Side-chain changes in a nanobody modelled against D-aminoacyl-tRNA deacylase

The starting design was a 113-residue nanobody set against exposed strands of D-aminoacyl-tRNA deacylase from Actinomycetota. All structures were computed, and the effect of each edit was inferred from the predicted interface rather than measured. Residues are numbered sequentially along each chain, not by an antibody scheme.

Target sequence: MRVLVQRVSSAAVSVDGQVVGAIQPERQGLLVFVGVTHSDNLDTARRMADKLWNLRVLADEQSPADVNAPILVVSQFTLYADTARGRRPSWNAAASGVAAEPLVSAVAEALRALGACVETGVFGADMRVELVNDGPVTLMLEL

Starting nanobody: EVQLVESGGGVVQPGGSLRLSCVASRISVSDTSMAWYRQTPGNQRDWLATILRSGLTFYADSVKGRFTVSRDNAKNTVYLQMNSLRPEDTALYYCRDITNNYWGQGTLVTVSS

A model of the two together, with the target as the first chain:
Amino acid sequence: MRVLVQRVSSAAVSVDGQVVGAIQPERQGLLVFVGVTHSDNLDTARRMADKLWNLRVLADEQSPADVNAPILVVSQFTLYADTARGRRPSWNAAASGVAAEPLVSAVAEALRALGACVETGVFGADMRVELVNDGPVTLMLEL
Amino acid sequence: EVQLVESGGGVVQPGGSLRLSCVASRISVSDTSMAWYRQTPGNQRDWLATILRSGLTFYADSVKGRFTVSRDNAKNTVYLQMNSLRPEDTALYYCRDITNNYWGQGTLVTVSS
Repeated sequence: MRVLVQRVSSAAVSVDGQVVGAIQPERQGLLVFVGVTHSDNLDTARRMADKLWNLRVLADEQSPADVNAPILVVSQFTLYADTARGRRPSWNAAASGVAAEPLVSAVAEALRALGACVETGVFGADMRVELVNDGPVTLMLEL
Repeated sequence: EVQLVESGGGVVQPGGSLRLSCVASRISVSDTSMAWYRQTPGNQRDWLATILRSGLTFYADSVKGRFTVSRDNAKNTVYLQMNSLRPEDTALYYCRDITNNYWGQGTLVTVSS
């Protein structure tokens, strides 16, 4: 499972001009893009959620858990892009939509079970994502 | 088995107000993101407003400042307060559970002089 984390002062997801998910943190929150690979399972999702919740990337080395920062979770299969062979990406390492959807949902639900305020996009939709990266702070996590 | 039931539609004069209700069953409105749409005959459903799980609200430019979406968790109900109604607001109004993709049957609003 690959996750791209951005520290944000705001983030929103729209589908066809309709806002379907957003966070407006008091100071900082996380925008989290989740890519699922074939070997991922529910345990992978729970371990990723725990890592995200306790990730000390907010101001003053605080985690989302320390300040109850809101988290926006968006599916992103292109995190498994293979660009090593020329300029056309391939996605062979990305799990299918049927396999990936429940695991992206499991990350969001595991975060909520830890006490997070979690908003989501719409899985498989043509999403437009707007954000203000506050830092900037951007990390790639892999499990 | 999830049901969304809109009510509060009717006939109103231009400049008038209506409050629409959307009562949910088999889901909790506090655990999902809800939206309002409207449709005129022969057209696509137009998005009007969203209330997110967090309680944040968003509006289409055409209704911003005139319409307000709100939620009463104890009544499991989402509201659309519509003020300063215009003839172009005449439509069938729907609520939607965005997260689970459930739609209500709609309530008719007619704005006529």

CDR2 supplied most of the contacts. Its L52 lay against target G21, A22 and E119, L56 against I23 and Q24, and F58 against V19 and A22. Binder T50 hydrogen-bonded to the backbone of target V19, S54 bonded to target E119 through both backbone and side chain, and R53 rested on target R112 despite their like charges. Framework residues Y37 and W47 met target Q18, and I98 of CDR3 touched target V20. Each mutant was made from, and compared with, the best design up to that point, termed the parent sequence.

When L56M/I98L/T99K was introduced into the parent sequence, predicted binding was greatly weakened. The edits altered the nonpolar contacts with target I23, Q24 and V20, and placed a charge at a CDR3 position that had no steady partner. The mutant could not be placed reliably on the target, and no single edit could be blamed.

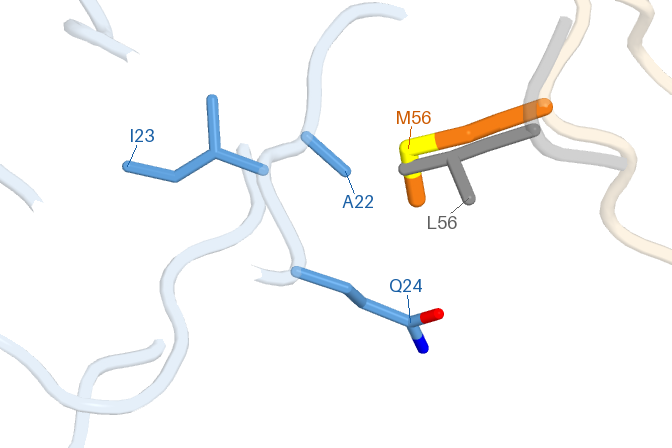
L56M is shown near target A22, I23 and Q24, with the old side chain in gray, the new one in orange and target residues in blue, as in all close-ups. Only one of the repeated predictions is pictured each time, with dashes for its possible hydrogen bonds; the text follows the consensus of the predictions, so the two can differ.

The L52S/L56S/F58I mutant was predicted to engage the target far less strongly than the parent sequence did. Two leucines became small polar residues and an aromatic ring was removed, which probably stripped much of the nonpolar cover from the target between V19 and Q24. No dependable binding geometry emerged.

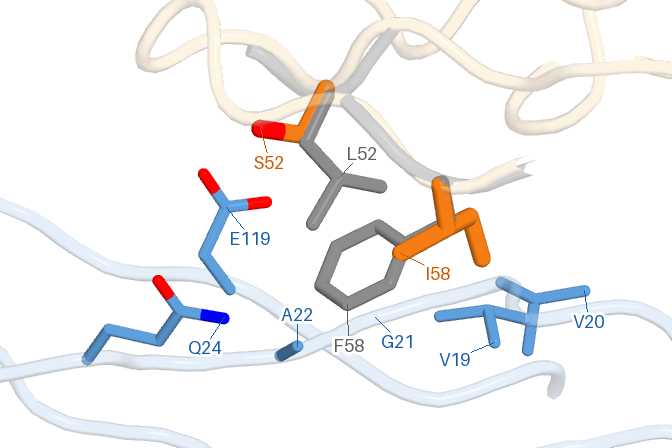
L52S and F58I are overlaid on the parent's pose beside target V19, G21, A22 and E119.

Our calculations indicated that I98L alone strongly disfavored complex formation. Leucine matches isoleucine in size but branches one carbon further from the backbone. That small difference beside target V20 left the orientation of the nanobody uncertain, suggesting sensitivity to shape in this background, although the contacts did not explain so large a loss.

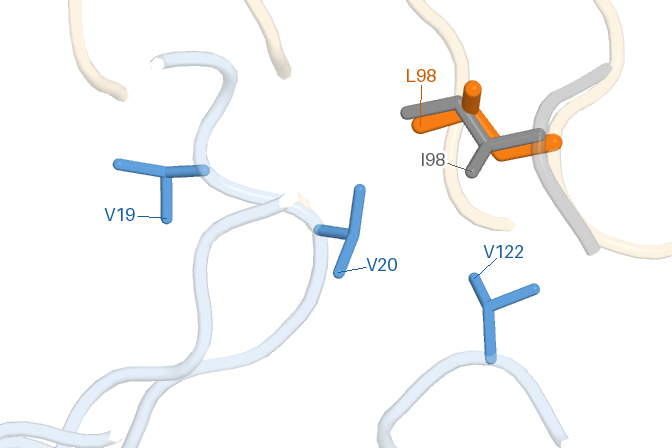
I98L is superimposed on the parent's pose near target V19, V20 and V122.

With S54A/L56E/F58T, modelled binding fell sharply. Alanine lacked the hydroxyl that had bonded to target E119, glutamate brought charge to target I23, and threonine offered target V19 and A22 much less surface than phenylalanine. Any of these could have contributed to the absence of a well-defined complex.

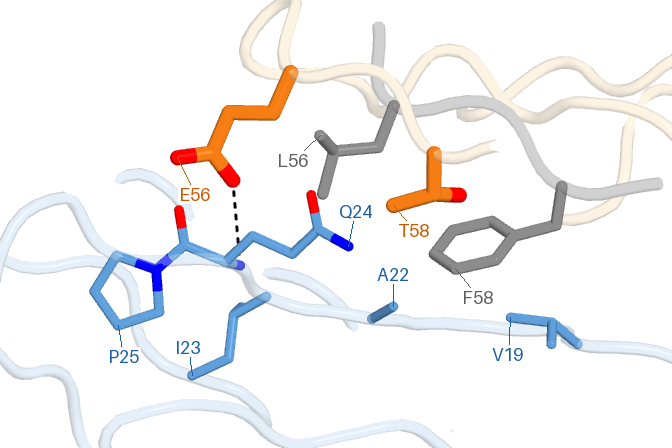
L56E and F58T are shown with target V19, A22, I23 and Q24.

The L52V/R53T/I98T mutant was expected to bind much less strongly than the parent sequence. Removing R53 should have eased repulsion from target R112, but it also removed their packing, while the other edits shortened the side chains facing target G21, A22 and V20. The model settled on no clear arrangement.

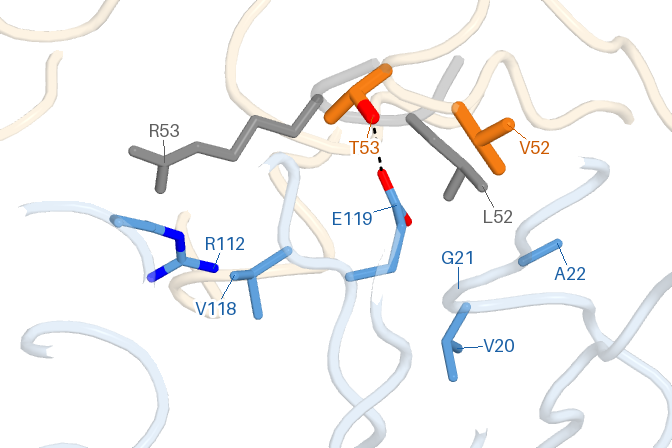
L52V and R53T are shown with target G21, A22, R112 and E119.

The calculations weighed heavily against complex formation for L52T/S54Y/I98F. Aromatic rings replaced the serine at target E119 and the isoleucine at target V20, while threonine reduced the cover over target G21 and A22. Crowding and lost packing were both plausible, but the pose was too uncertain to distinguish them.

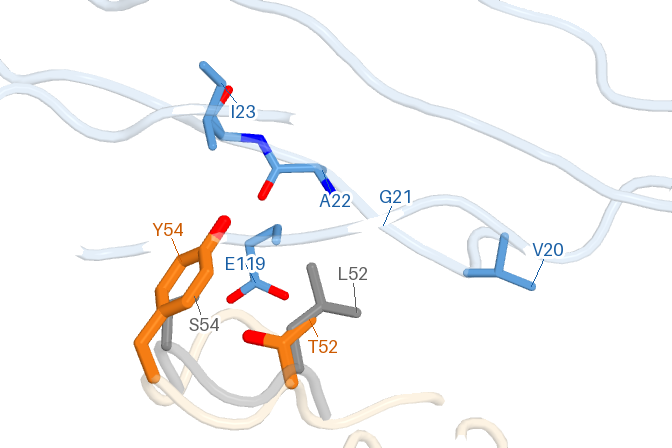
S54Y and L52T are laid onto the parent's pose near target V20, G21, A22 and E119.

Introducing L52A caused a large drop in predicted binding, and no reliable pose remained. Target G21 and A22 have little side-chain bulk of their own, so the binder presumably had to reach in to cover them, which a lone methyl group could not do.

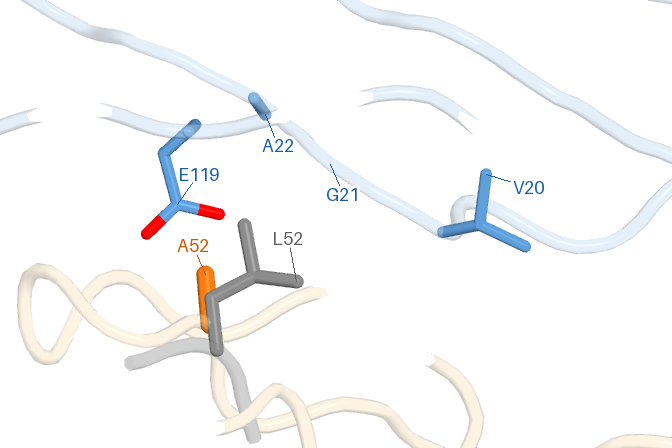
L52A is shown facing target V20, G21, A22 and E119.

The L52M mutant also engaged the target far more weakly in the model, without a definite placement. Methionine preserved nonpolar character and approximate volume, but is unbranched and more flexible. Together with the alanine result, this suggested that the surface at target G21, A22 and E119 favored a compact, branched side chain.

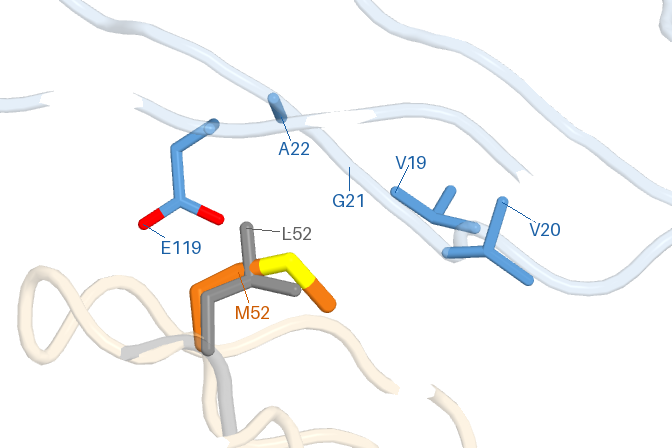
L52M is shown against target V19, V20, G21, A22 and E119.

Complex formation was computed to be much less favorable with L56S/R96Y/I98Y. Serine gave up the leucine surface at target I23 and Q24, and tyrosines replaced both the isoleucine at target V20 and an arginine that had only grazed target Q18. Whether the rings could be accommodated was unclear, since no trustworthy pose resulted.

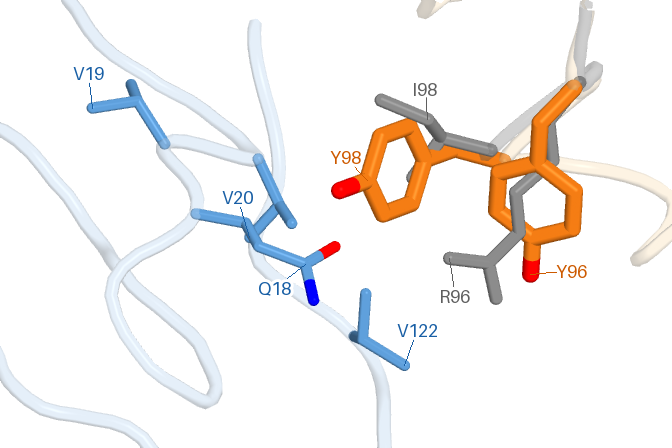
I98Y and R96Y are overlaid on the parent's pose beside target Q18, V19, V20 and V122.

When S33R/R53K/R96S was introduced, predicted binding was severely weakened and the docking became uncertain. Binder S33 in CDR1 had only brushed target V20 and E119, and arginine may have been too large for that space. Lysine retained the positive charge beside target R112, and serine shortened the residue near target Q18. The starting design thus remained the parent sequence.

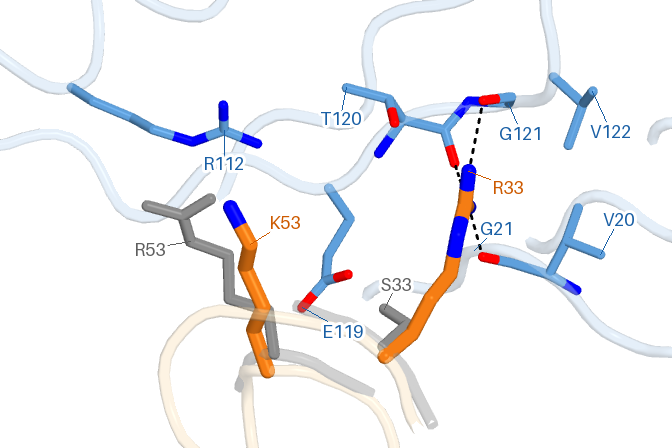
S33R and R53K are shown with target V20, R112, E119 and T120.

The S33A/F58Y/I98L mutant was predicted to engage the target more strongly than the parent sequence did. A33 now rested on target V20, L98 reached Q18 as well as V20, and Y58 kept V19 but not A22. Elsewhere, binder L52 extended to target V19 and V20 and W47 gained a hydrogen bond to Q18, while Y37 lost its contacts with Q18 and T50 its bond to V19.

A more nonpolar enclosure of target V20 may have outweighed the lost bonds. Because I98L had been strongly unfavorable alone, its effect evidently depended on one or both accompanying edits. All three were carried forward in the new parent sequence.

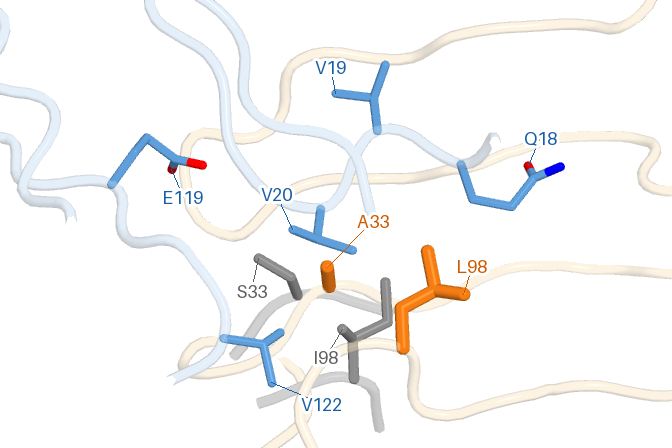
I98L and S33A are shown around target Q18, V19 and V20.

Our calculations indicated that T32S/L98I/T99Y strongly disfavored complex formation. Binder position 32 had no steady partner before or after. Y99 bonded to the backbone of target V20, where threonine had merely skimmed V122, and binder Y37 and Y58 gained bonds to target Q18 and Q24. However, I98 no longer reached target Q18, and A33 lost V20. The added hydrogen bonds apparently did not make up for the poorer packing.

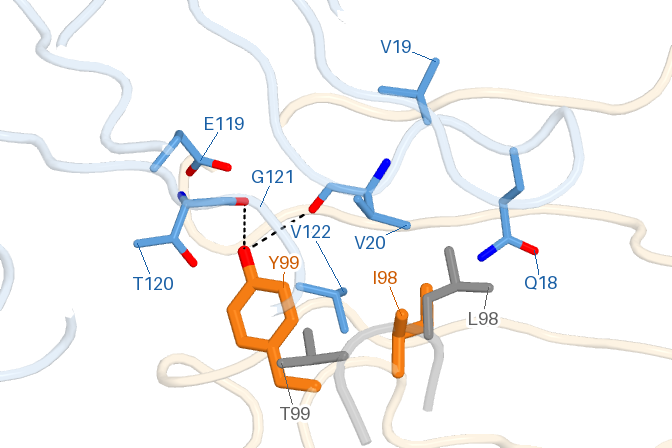
L98I and T99Y are shown with target Q18, V20, T120 and V122.

With L56R/Y58P/L98V, expected binding was greatly reduced and no credible pose was found. Arginine brought charge to target A22 and Q24, and valine shortened the reach toward target Q18 and V20. Proline removed the ring from target V19 and, lacking a backbone NH, may also have disturbed the binder's own strand.

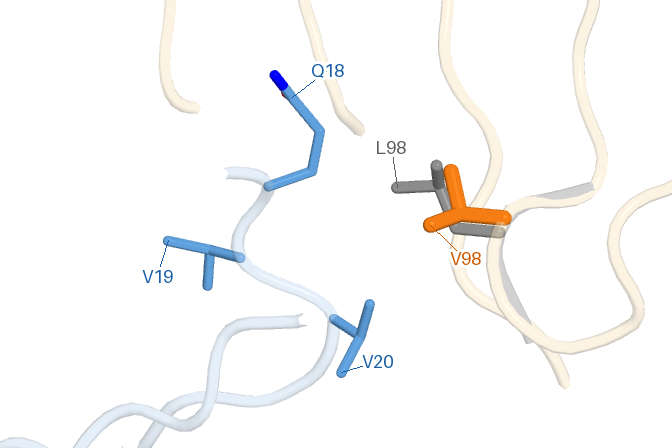
L98V is superimposed on the parent's pose near target Q18, V19 and V20.

The S54L mutant bound more strongly than the parent sequence in the model. Leucine kept the backbone hydrogen bond to target E119 and added packing against C117 and E119. Neighboring binder R53 gave up its packing on target R112 and met E119 through packing, a backbone hydrogen bond and a salt bridge. The serine hydroxyl thus appeared dispensable, and nonpolar bulk seemed to use this space better. S54L was retained in the parent sequence.

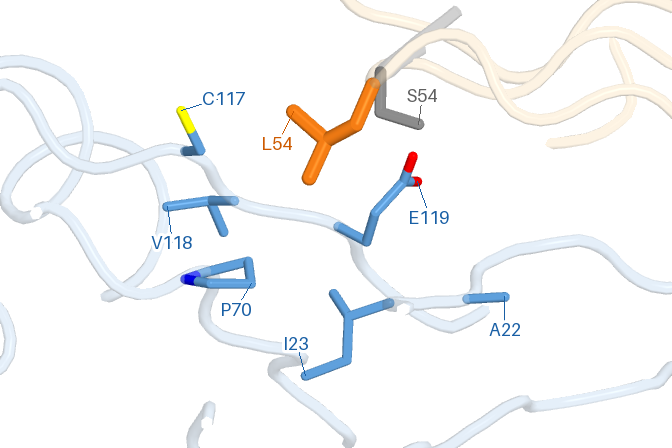
S54L is shown beside target I23, C117, V118 and E119.

The calculations showed L52H/L54K/Y58I to be highly unfavorable for complex formation. Histidine put a polar ring over target V19 to A22, and isoleucine replaced the ring at V19. Lysine might have paired with target E119, but displaced the leucine that covered C117. The resulting pose was too poorly defined to separate these effects.

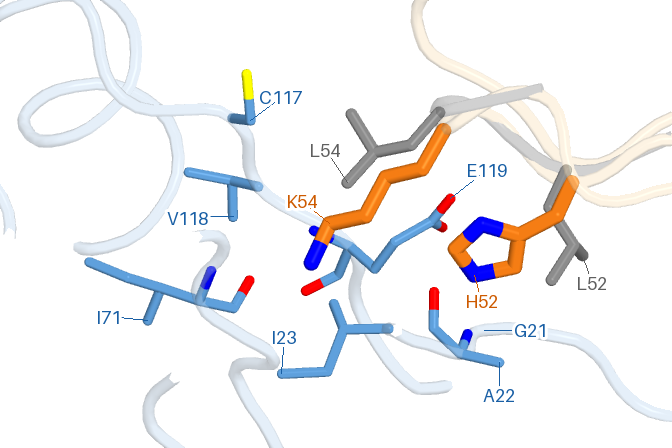
L52H and L54K are laid onto the parent's pose near target G21, A22, C117 and E119.

When L52I/L56M/T99K was introduced, predicted binding was improved. I52 stayed on target V20, G21 and A22 and exchanged V19 for E119, while M56 covered A22, I23 and Q24 as leucine had. K99 replaced a glancing contact with packing on target V20 and V122 and hydrogen bonds to the backbone and side chain of T120. Binder L98 gained contact with target Q18, and R53 returned to R112, losing its packing and salt bridge with E119 and a bond to T120.

Lysine, with its nonpolar stem and polar tip, seemed well suited to a threonine flanked by valines, but no mutant isolated its contribution. L56M and T99K had also appeared in the first mutant, so their value probably depended on context. All three edits entered the parent sequence.

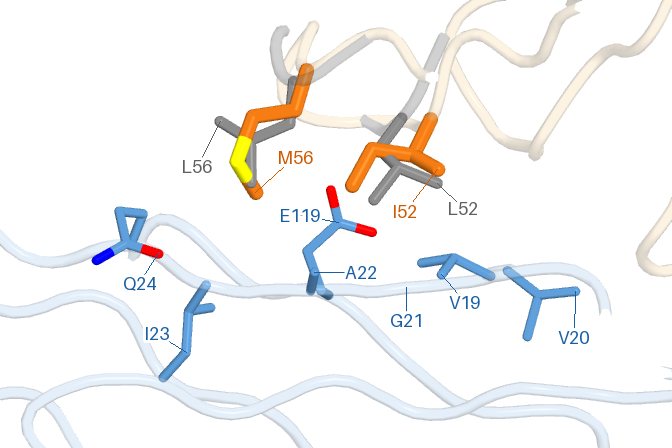
L52I and L56M are shown along target V20, G21, A22, I23 and Q24.

The I52R/M56S/K99M mutant was predicted to engage the target far less strongly, and its position could not be established. Arginine placed a long, charged group over target G21 and A22, serine offered little to I23 and Q24, and methionine lacked the amino group for bonding to T120. Each plausibly undermined a separate part of the interface.

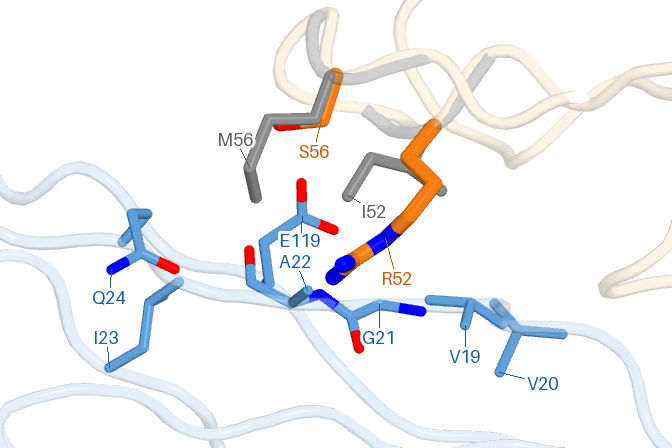
I52R and M56S are overlaid on the parent's pose beside target G21, A22, I23, Q24 and E119.

Our calculations indicated that L54F strongly disfavored complex formation. Phenylalanine preserved the contacts with target C117 and E119, including the backbone bond, and additionally reached V118. Yet binder I52 lost target E119 and M56 lost I23. The larger, rigid ring may have prevented the rest of CDR2 from seating closely, and the edit was not kept.

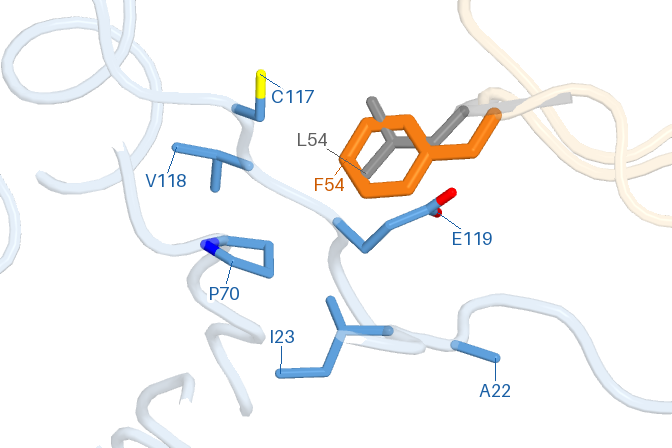
L54F is shown with target I23, C117, V118 and E119.

The best design overall therefore carried S33A/L52I/S54L/L56M/F58Y/I98L/T99K. Its interface was modelled with confidence, and its predicted binding was far better than that of the starting design.

Final nanobody: EVQLVESGGGVVQPGGSLRLSCVASRISVSDTAMAWYRQTPGNQRDWLATIIRLGMTYYADSVKGRFTVSRDNAKNTVYLQMNSLRPEDTALYYCRDLKNNYWGQGTLVTVSS

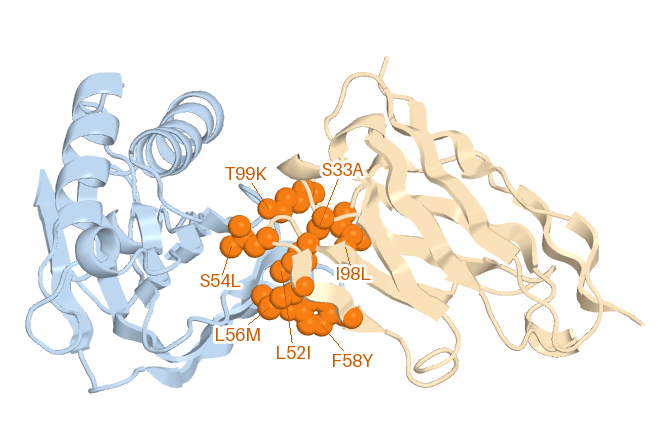
The whole final complex is shown with the target in pale blue, the binder in pale orange and the side chains that differ from the start as orange spheres.

Taken together, the predictions favored closely fitted nonpolar cover of the target from Q18 to Q24, with polar anchors at E119 and T120. At binder position 52 they favored leucine or isoleucine over target G21 and A22. At position 54 they favored leucine against target C117, with the backbone bonded to E119. The best designs also kept leucine or methionine at 56 near target I23, an aromatic ring at 58 on target V19, W47 at target Q18, and R53 despite its proximity to target R112. Target V20 was best enclosed by a small alanine at 33, leucine at 98 and lysine at 99, which also bonded to T120, although these residues were supported only in combinations.

The clearest edits to avoid were alanine or methionine at 52, phenylalanine at 54, and leucine at 98 without supporting changes. Mutants with small polar or charged residues at 52 or 56, or without the ring at 58, also fared poorly, though always alongside other edits. Added hydrogen bonds or bulk were not favored when packing by neighboring residues was lost.